Side-chain edits in a minibinder against a Clostridiales ECF sigma factor

The target was an RNA polymerase sigma-70 factor, ECF subfamily, from a Clostridiales bacterium.

Target sequence: MTNQAFTEAVIRMTPTLYRIARGQLLIEADQQDAVQEAIRRSWEKRNSLKNERYLQTWVIRILLNVCHDIQRHGKREFPIEELPEQQQEAPDYIDLRDALFRLQEKERVPVILHYVEGYDVKHVAEILKIPVNSVKTRLMRARAHLRDILNEEALEDNETK

Starting minibinder: ETIMEQLIKLGGQAKESGDPEAIRLFREAAQEFLSEDSDEEKVIKLIKRLKKLAKKLKEERQQ

Co-folded model of the target and the binder:
């Protein structure tokens, strides 16, 4: 694959990269940084790609690693005393985006790839380098956890009767 | 735009509006979509109702 063909292909997948990053990172600046860093790493390592048929899968995998690194770094560098004095209260109404961010990464990533980006289970398994049955199990557990998260407010309302 | 992408967007709009009917429709649509025996046709109908309500609420704020 020529350098020009590689660049054009990566540019074409940039909207997909941003949608995936938006599903993994809350802050827009972090989403932009993740996509830019994933593109930079993809270019640096482009000669490691043995089969250009897998370019999109390979770039997405790089992006997911970058998102993982950002999540770990951001979470560990936020001391509690520097937080706003916003009292800890559960939101009155939780939406589906909030619920997705409550999932463990191993459940959230397959949900974003399959249900938001539309990759079938086989392609998700290829991206994540895990068995298809593991993807199916993670998706099943993720749906159950999302149902529980969204249902907690409804149960609270019913218990007062 | 996928069903989940629509639910993410509409759920955020329902939360922002604070409208009880919009929140109820969102919860019903999301619970149906996430169920093991999900009825996609039912989910789509609920999404259409939620979109219609969201548009109505938006127009009322602009009057």
């Amino acid at each position: 694959m020529t350098n020009q063909a590689f660049t054009e292909a990566v540019i074409r997948m940039t909207p997909t990269l941003y949608r995936i990053a938006r599903g993994q990172l809350l802050i827009e600046a972090d989403q932009q940084d993740a996509v830019q860093e994933a593109i930079r790493r993809s270019w640096e390592k482009r000669n490691s790609l043995k089969n250009e048929r897998y370019l999109q899968t390979w770039v997405i995998r790089i992006l997911l690693n970058v998102c993982h690194d950002i999540q770990r770094h951001g979470k560990r560098e936020f001391p509690i005393e520097e937080l706003p004095e916003q009292q800890q209260e559960a939101p009155d109404y939780i939406d589906l985006r909030d619920a997705l961010f409550r999932l463990q990464e191993k459940e959230r990533v397959p949900v974003i790839l399959h249900y938001v980006e539309g990759y079938d289970v086989k392609h998700v398994a290829e991206i994540l380098k895990i068995p298809v049955n593991s993807v199916k199990t993670r998706l099943m557990r993720a749906r159950a956890h999302l149902r529980d998260i969204l249902n907690e407010e409804a149960l609270e309302d019913n218990e007062t009767k | 735009e996928t069903i989940m992408e629509q639910l993410i967007k509409l759920g955020g709009q329902a939360k922002e509006s604070g409208d009880p009917e919009a929140i109820r429709l969102f919860r019903e649509a999301a619970q149906e979509f996430l169920s093991e025996d999900s009825d996609e046709e039912k989910v789509i109908k609920l999404i259409k109702r939620l979109k219609k309500l969201a548009k109505k609420l938006k127009e009322e704020r602009q009057q």

All structures and binding outcomes described here were computed, with no experimental measurement behind them.

1. The first candidate combined L7V and Q31I. In the starting design, the initial reference, Leu7 on the binder's first helix grazed target Leu96, and Gln31 on its second helix hydrogen-bonded to the backbone of target Arg147. Computed binding went down sharply. Val7 sat against Leu96, but Ile31 lost the hydrogen bond and only brushed target Arg147, Leu150 and Asn151. Both new residues were beta-branched, which may have strained the helices, though neither edit could be blamed individually.

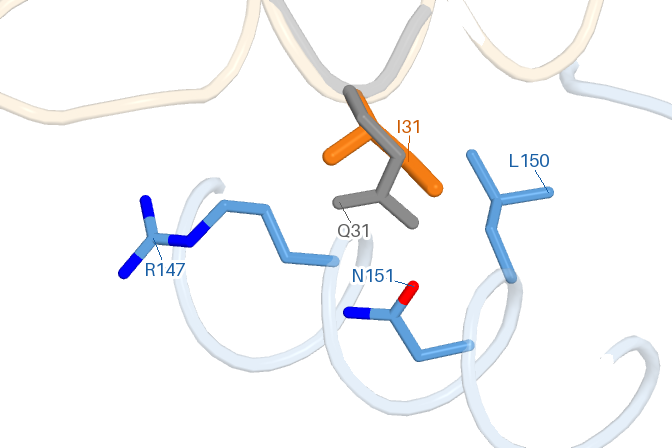
Q31I beside target Arg147, Leu150 and Asn151, with the old side chain in gray, the new one in orange and target residues in blue. The close-ups each come from a single predicted structure, whose polar contacts are dashed; only those that persist from model to model count as bonds in the text.

2. M4Q changed a first-helix methionine that nestled against target Leu96, Tyr115 and Val116. The modelled interface deteriorated badly, and no reliable pose emerged. Glutamine is similar in length to methionine, so the likely problem was a polar amide entering a hydrophobic patch.

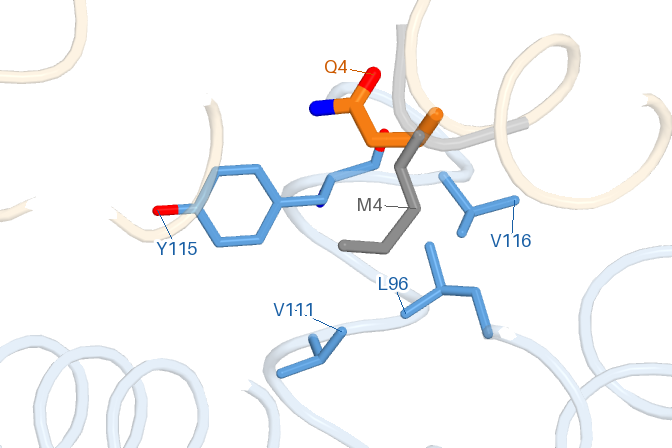
M4Q laid onto the earlier design's pose, with target Leu96, Val111, Tyr115 and Val116.

3. Binder Thr2, in the N-terminal loop, hydrogen-bonded to the backbone of target Tyr115, and T2V exchanged its hydroxyl for a methyl group. This was predicted to impair binding severely. Val2 made only glancing contact with target Tyr115 and Val116, although binder Phe33 gained a backbone hydrogen bond to target Arg143. A wholly nonpolar side chain may have been a poor match for this spot beside the target's backbone.

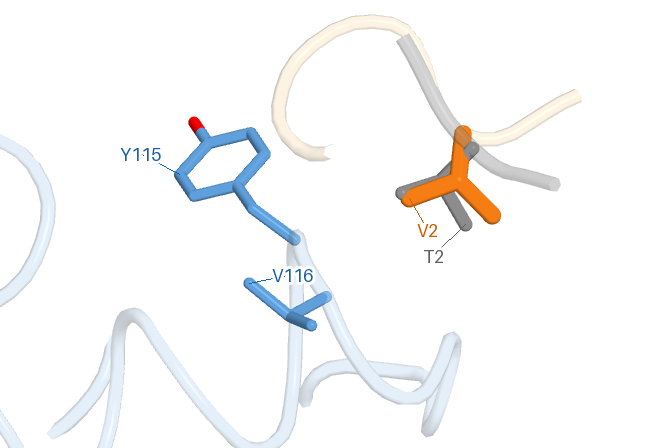
T2V next to target Tyr115 and Val116.

4. I8V removed one carbon from a first-helix isoleucine that lay against target Leu96 and Leu100. The edit was expected to reduce affinity greatly. The binder could not be placed with confidence, but a plausible reading was that this hydrophobic contact needed the full reach of isoleucine.

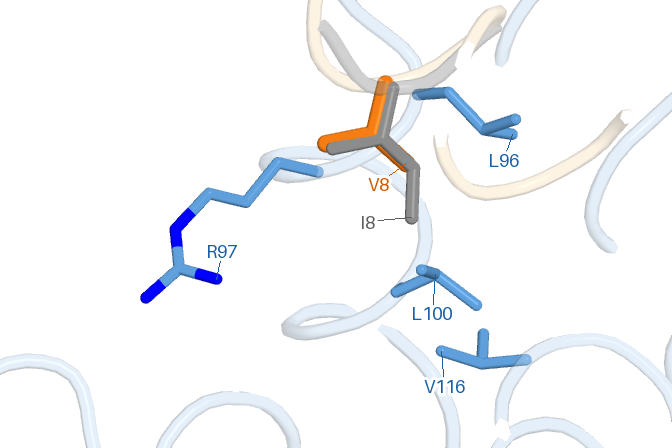
I8V superimposed on the earlier design's pose, with target Leu96, Arg97, Leu100 and Val116.

5. L34F put an aromatic ring on the second helix, where Leu34 rested against target Arg143, Leu146 and Arg147 and made a backbone hydrogen bond to Arg147. Computed binding fell a long way. Phe34 contacted target Leu96, Arg143, Leu146 and Leu150, and its backbone bond moved to Arg143. Binder Met4 and Phe33 also gained contacts, while binder Gln31 lost its bond to Arg147. The ring probably forced the helix into a less favorable seat, despite the added contacts.

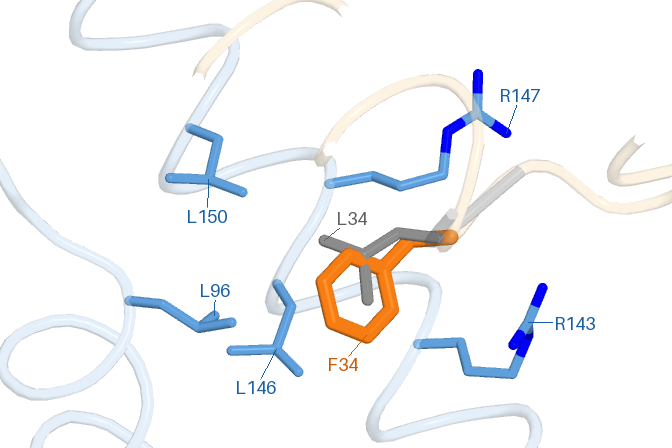
L34F among target Leu96, Arg143, Leu146, Arg147 and Leu150.

6. G12A added a methyl group to a first-helix glycine that just reached target Asp95. The modelled interface improved, and this candidate became the reference. Ala12 still only grazed Asp95, while binder Arg27 gained packing against target Glu153 and a salt bridge to target Asp157. The local contact did not explain the gain; alanine may have steadied the helix, since it favors helical structure much more than glycine does.

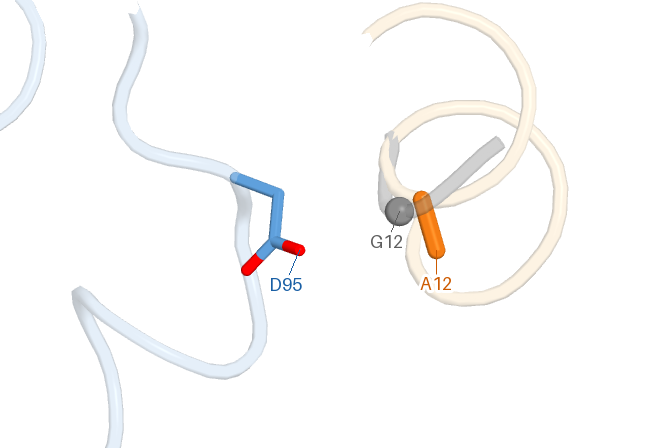
G12A near target Asp95.

7. T2S kept the hydroxyl but dropped the methyl of binder Thr2, which was bonded to the backbone of target Tyr115. Computed binding was essentially unchanged, so the reference kept threonine. Ser2 lay against target Val116 without that hydrogen bond, and binder Ile8 picked up target Arg97. Set beside T2V, this suggested that a small polar residue mattered more than the particular bond.

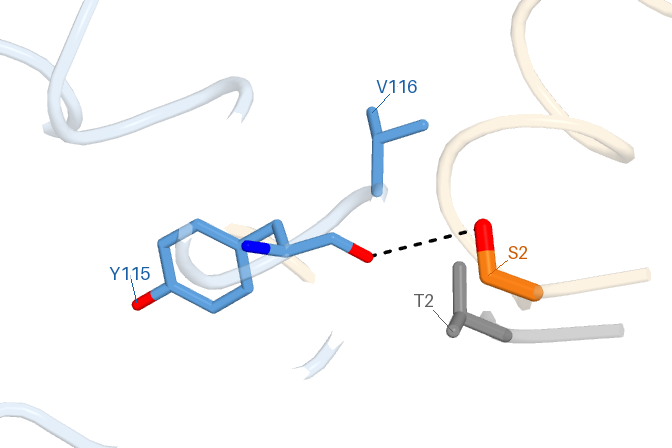
T2S alongside target Tyr115 and Val116.

8. T2Y and R27A were tried together. Binder Thr2 had its bond to the target's Tyr115 backbone, while Arg27 on the second helix leaned on target Tyr93 and Glu153 and formed salt bridges with Glu153 and Asp157. The pair was predicted to impair binding heavily and gave no trustworthy pose. Crowding by tyrosine, loss of the arginine's contacts, or both could have been responsible.

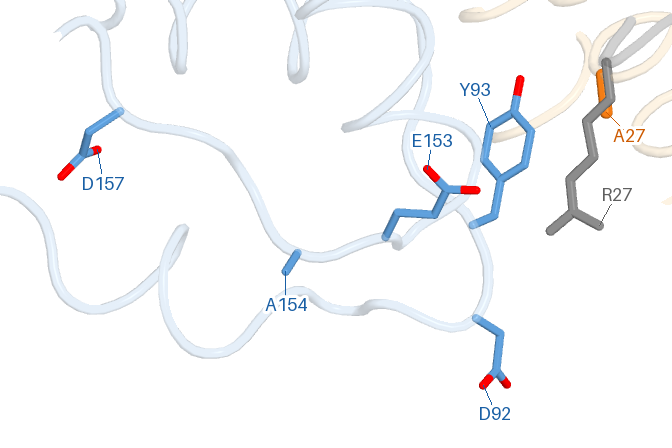
R27A with target Asp92, Tyr93, Glu153, Ala154 and Asp157.

9. In G11E, glutamate replaced a first-helix glycine that lightly touched target Asp95. A large drop in computed binding followed, and the binder's position became uncertain. There may have been little room for a side chain here, and a negative charge near Asp95 could have added repulsion.

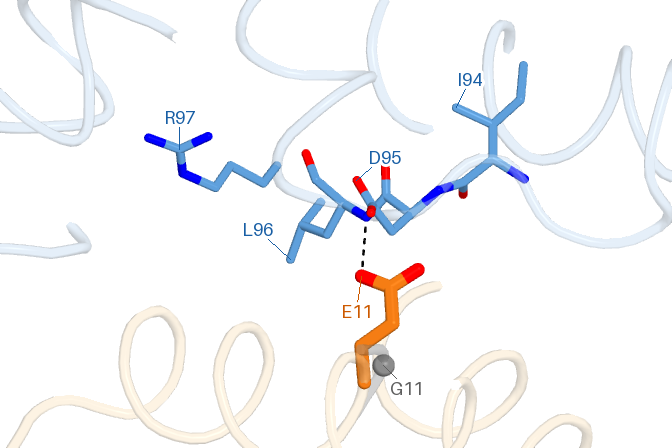
G11E beside target Ile94, Asp95, Leu96 and Arg97.

10. The next candidate paired E5L with E36D. Glu5 on the binder's first helix touched target Val116 and sat near the like-charged target Glu117, while Glu36, in a binder loop, skimmed target Arg147. Together the edits were expected to enhance affinity, and both entered the reference. Leu5 kept the Val116 contact, and Asp36 formed salt bridges with target Arg143 and Arg147. Binder Thr2 gained packing and a hydrogen bond with Val116, and binder Lys15 reached target Pro91, while binder Arg27 stopped packing against target Glu153. Relief of repulsion and better charge pairing were both plausible causes, but could not be separated.

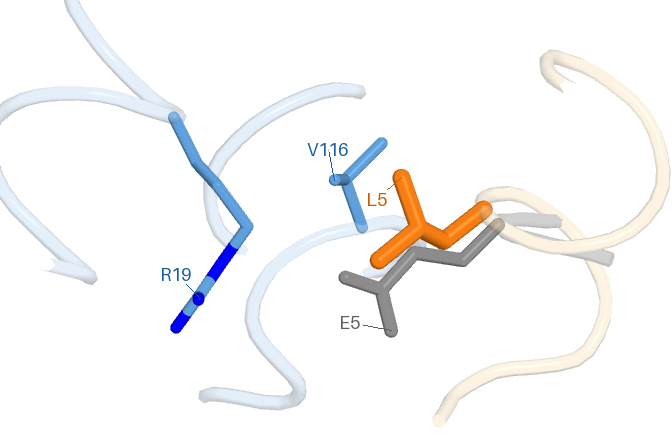
E5L with target Arg19 and Val116.

11. I23Y replaced a second-helix isoleucine that rested on target Tyr93. Computed binding went up, and the edit was carried forward. Tyr23 contacted both Tyr93 and target Ile94, and hydrogen-bonded to the Ile94 backbone. Binder Arg27 gained a bond to the backbone of target Leu150, while binder Lys15 left target Pro91. Tyrosine probably helped by extending the packing along this target loop and adding a polar anchor.

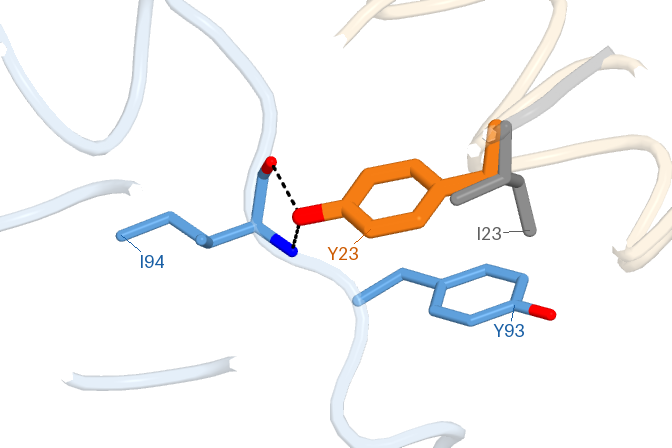
I23Y against target Tyr93 and Ile94.

12. R27K kept the positive charge of binder Arg27, which by now lay against target Ala154 and hydrogen-bonded to target Asn151 and the Leu150 backbone. Predicted affinity held about level, and arginine stayed. Lys27 retained only the Leu150 bond, suggesting that the other contacts contributed little.

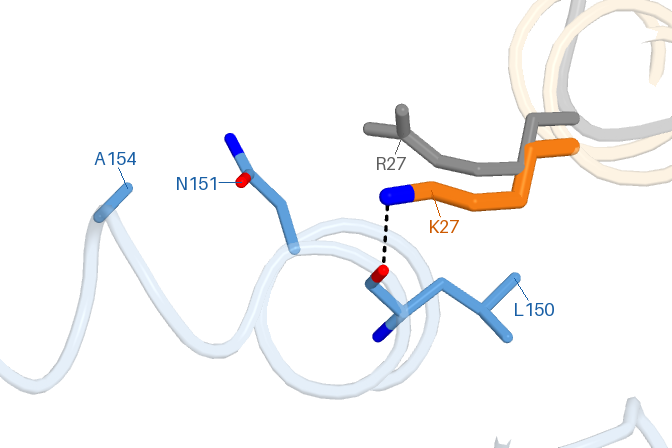
R27K near target Leu150, Asn151 and Ala154.

13. Q31W placed a bulky ring where binder Gln31 lay along target Arg147 and bonded to its backbone. The modelled interface neither improved nor deteriorated appreciably, leaving the reference as it was. Trp31 rested against Arg147 and target Asn151, so packing may have made up for the missing hydrogen bond.

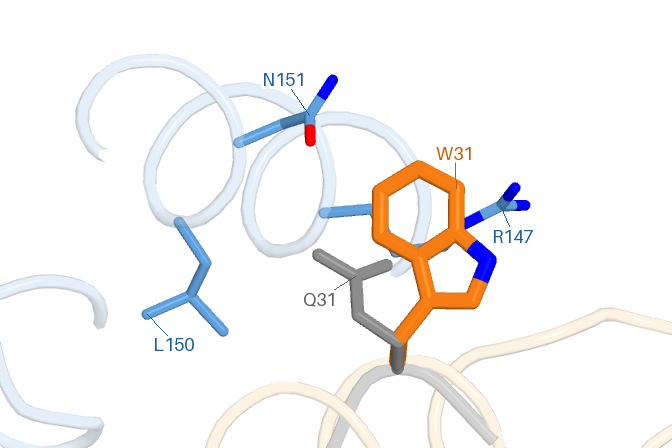
Q31W with target Arg147, Leu150 and Asn151.

14. Q31K gave the same binder position a positive charge, replacing the glutamine that contacted target Arg147. Computed binding hardly moved, and the edit was not kept. Lys31 only brushed target Arg147 and Asn151, which implied that close contact here was dispensable.

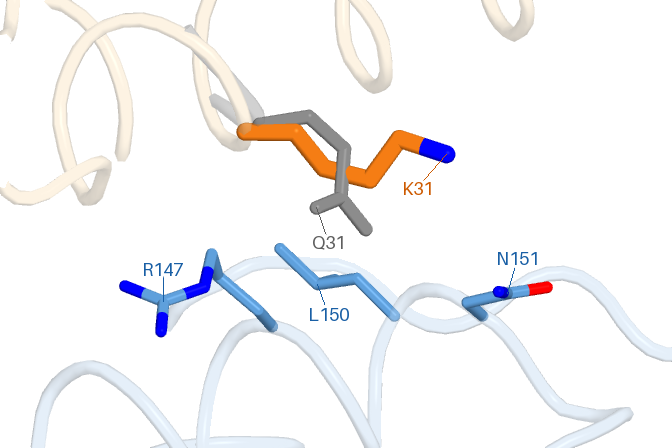
Q31K beside target Arg147, Leu150 and Asn151.

15. T2D came with G11N. Binder Thr2 touched target Val116 and bonded to the backbones of Tyr115 and Val116, while binder Gly11 grazed target Asp95. This candidate was expected to reduce affinity drastically, and its pose could not be trusted. Asp2 might have been repelled by target Glu117, and Asn11 might have lacked room, as suspected for G11E, but neither effect was isolated.

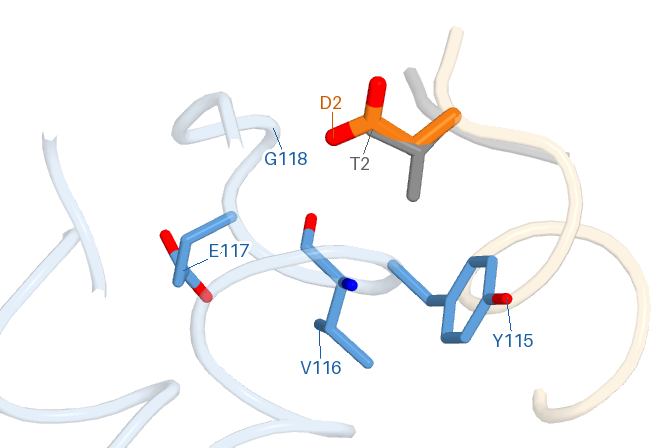
T2D with target Tyr115, Val116, Glu117 and Gly118.

16. Q31N shortened binder Gln31, which still packed against target Arg147 and bonded to its backbone. No real change in binding was predicted, so glutamine remained. Asn31 hydrogen-bonded to target Asn151 instead. The tolerance at this position hinted that the first candidate had suffered from L7V or from isoleucine specifically, although it was made on an earlier reference.

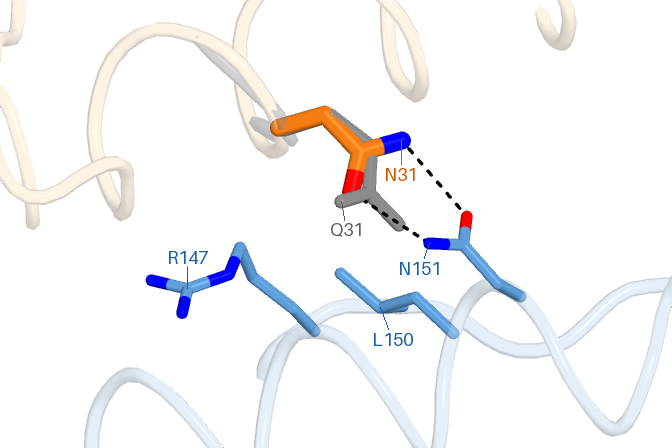
Q31N near target Arg147, Leu150 and Asn151.

The best design overall was candidate 11, which carried E5L, G12A, I23Y and E36D. Its computed binding was far better than that of the starting design, and its interface was modelled with confidence.

Final sequence: ETIMLQLIKLGAQAKESGDPEAYRLFREAAQEFLSDDSDEEKVIKLIKRLKKLAKKLKEERQQ

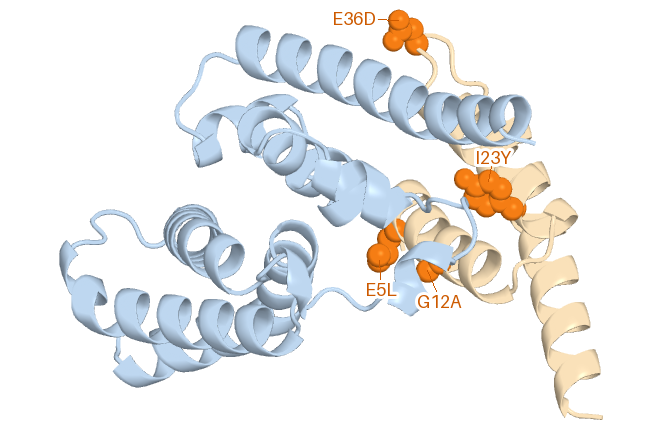
The whole final complex, with the target in pale blue, the binder in pale orange and the side chains that differ from the start as orange spheres.

For this target, the predictions favored a closely fitted hydrophobic core. Binder Met4, Ile8, Phe26 and Phe33 between them covered target Leu96, Leu100, Tyr115, Val116 and Leu150, while binder Leu34 met target Arg143, Leu146 and Arg147. The phenylalanines were never varied, but added polarity at position 4, a shorter side chain at 8 and a ring at 34 were each predicted to be very costly.

Around that core, the predictions favored a small, neutral polar residue at binder position 2, alanine at 12, and tyrosine at 23 to engage target Tyr93 and Ile94. Leucine at 5 and aspartate at 36 were favored as a pair. In the final model, binder Asp36 formed a salt bridge with target Arg143, and the unedited binder Lys15 formed one with target Asp98. Binder position 27 accepted arginine or lysine, and position 31 accepted glutamine, tryptophan, lysine or asparagine. The predictions argued against valine at 2 and against combining L7V with Q31I or T2Y with R27A. They also favored keeping glycine at 11, where both candidates that added a side chain lost much of their computed binding.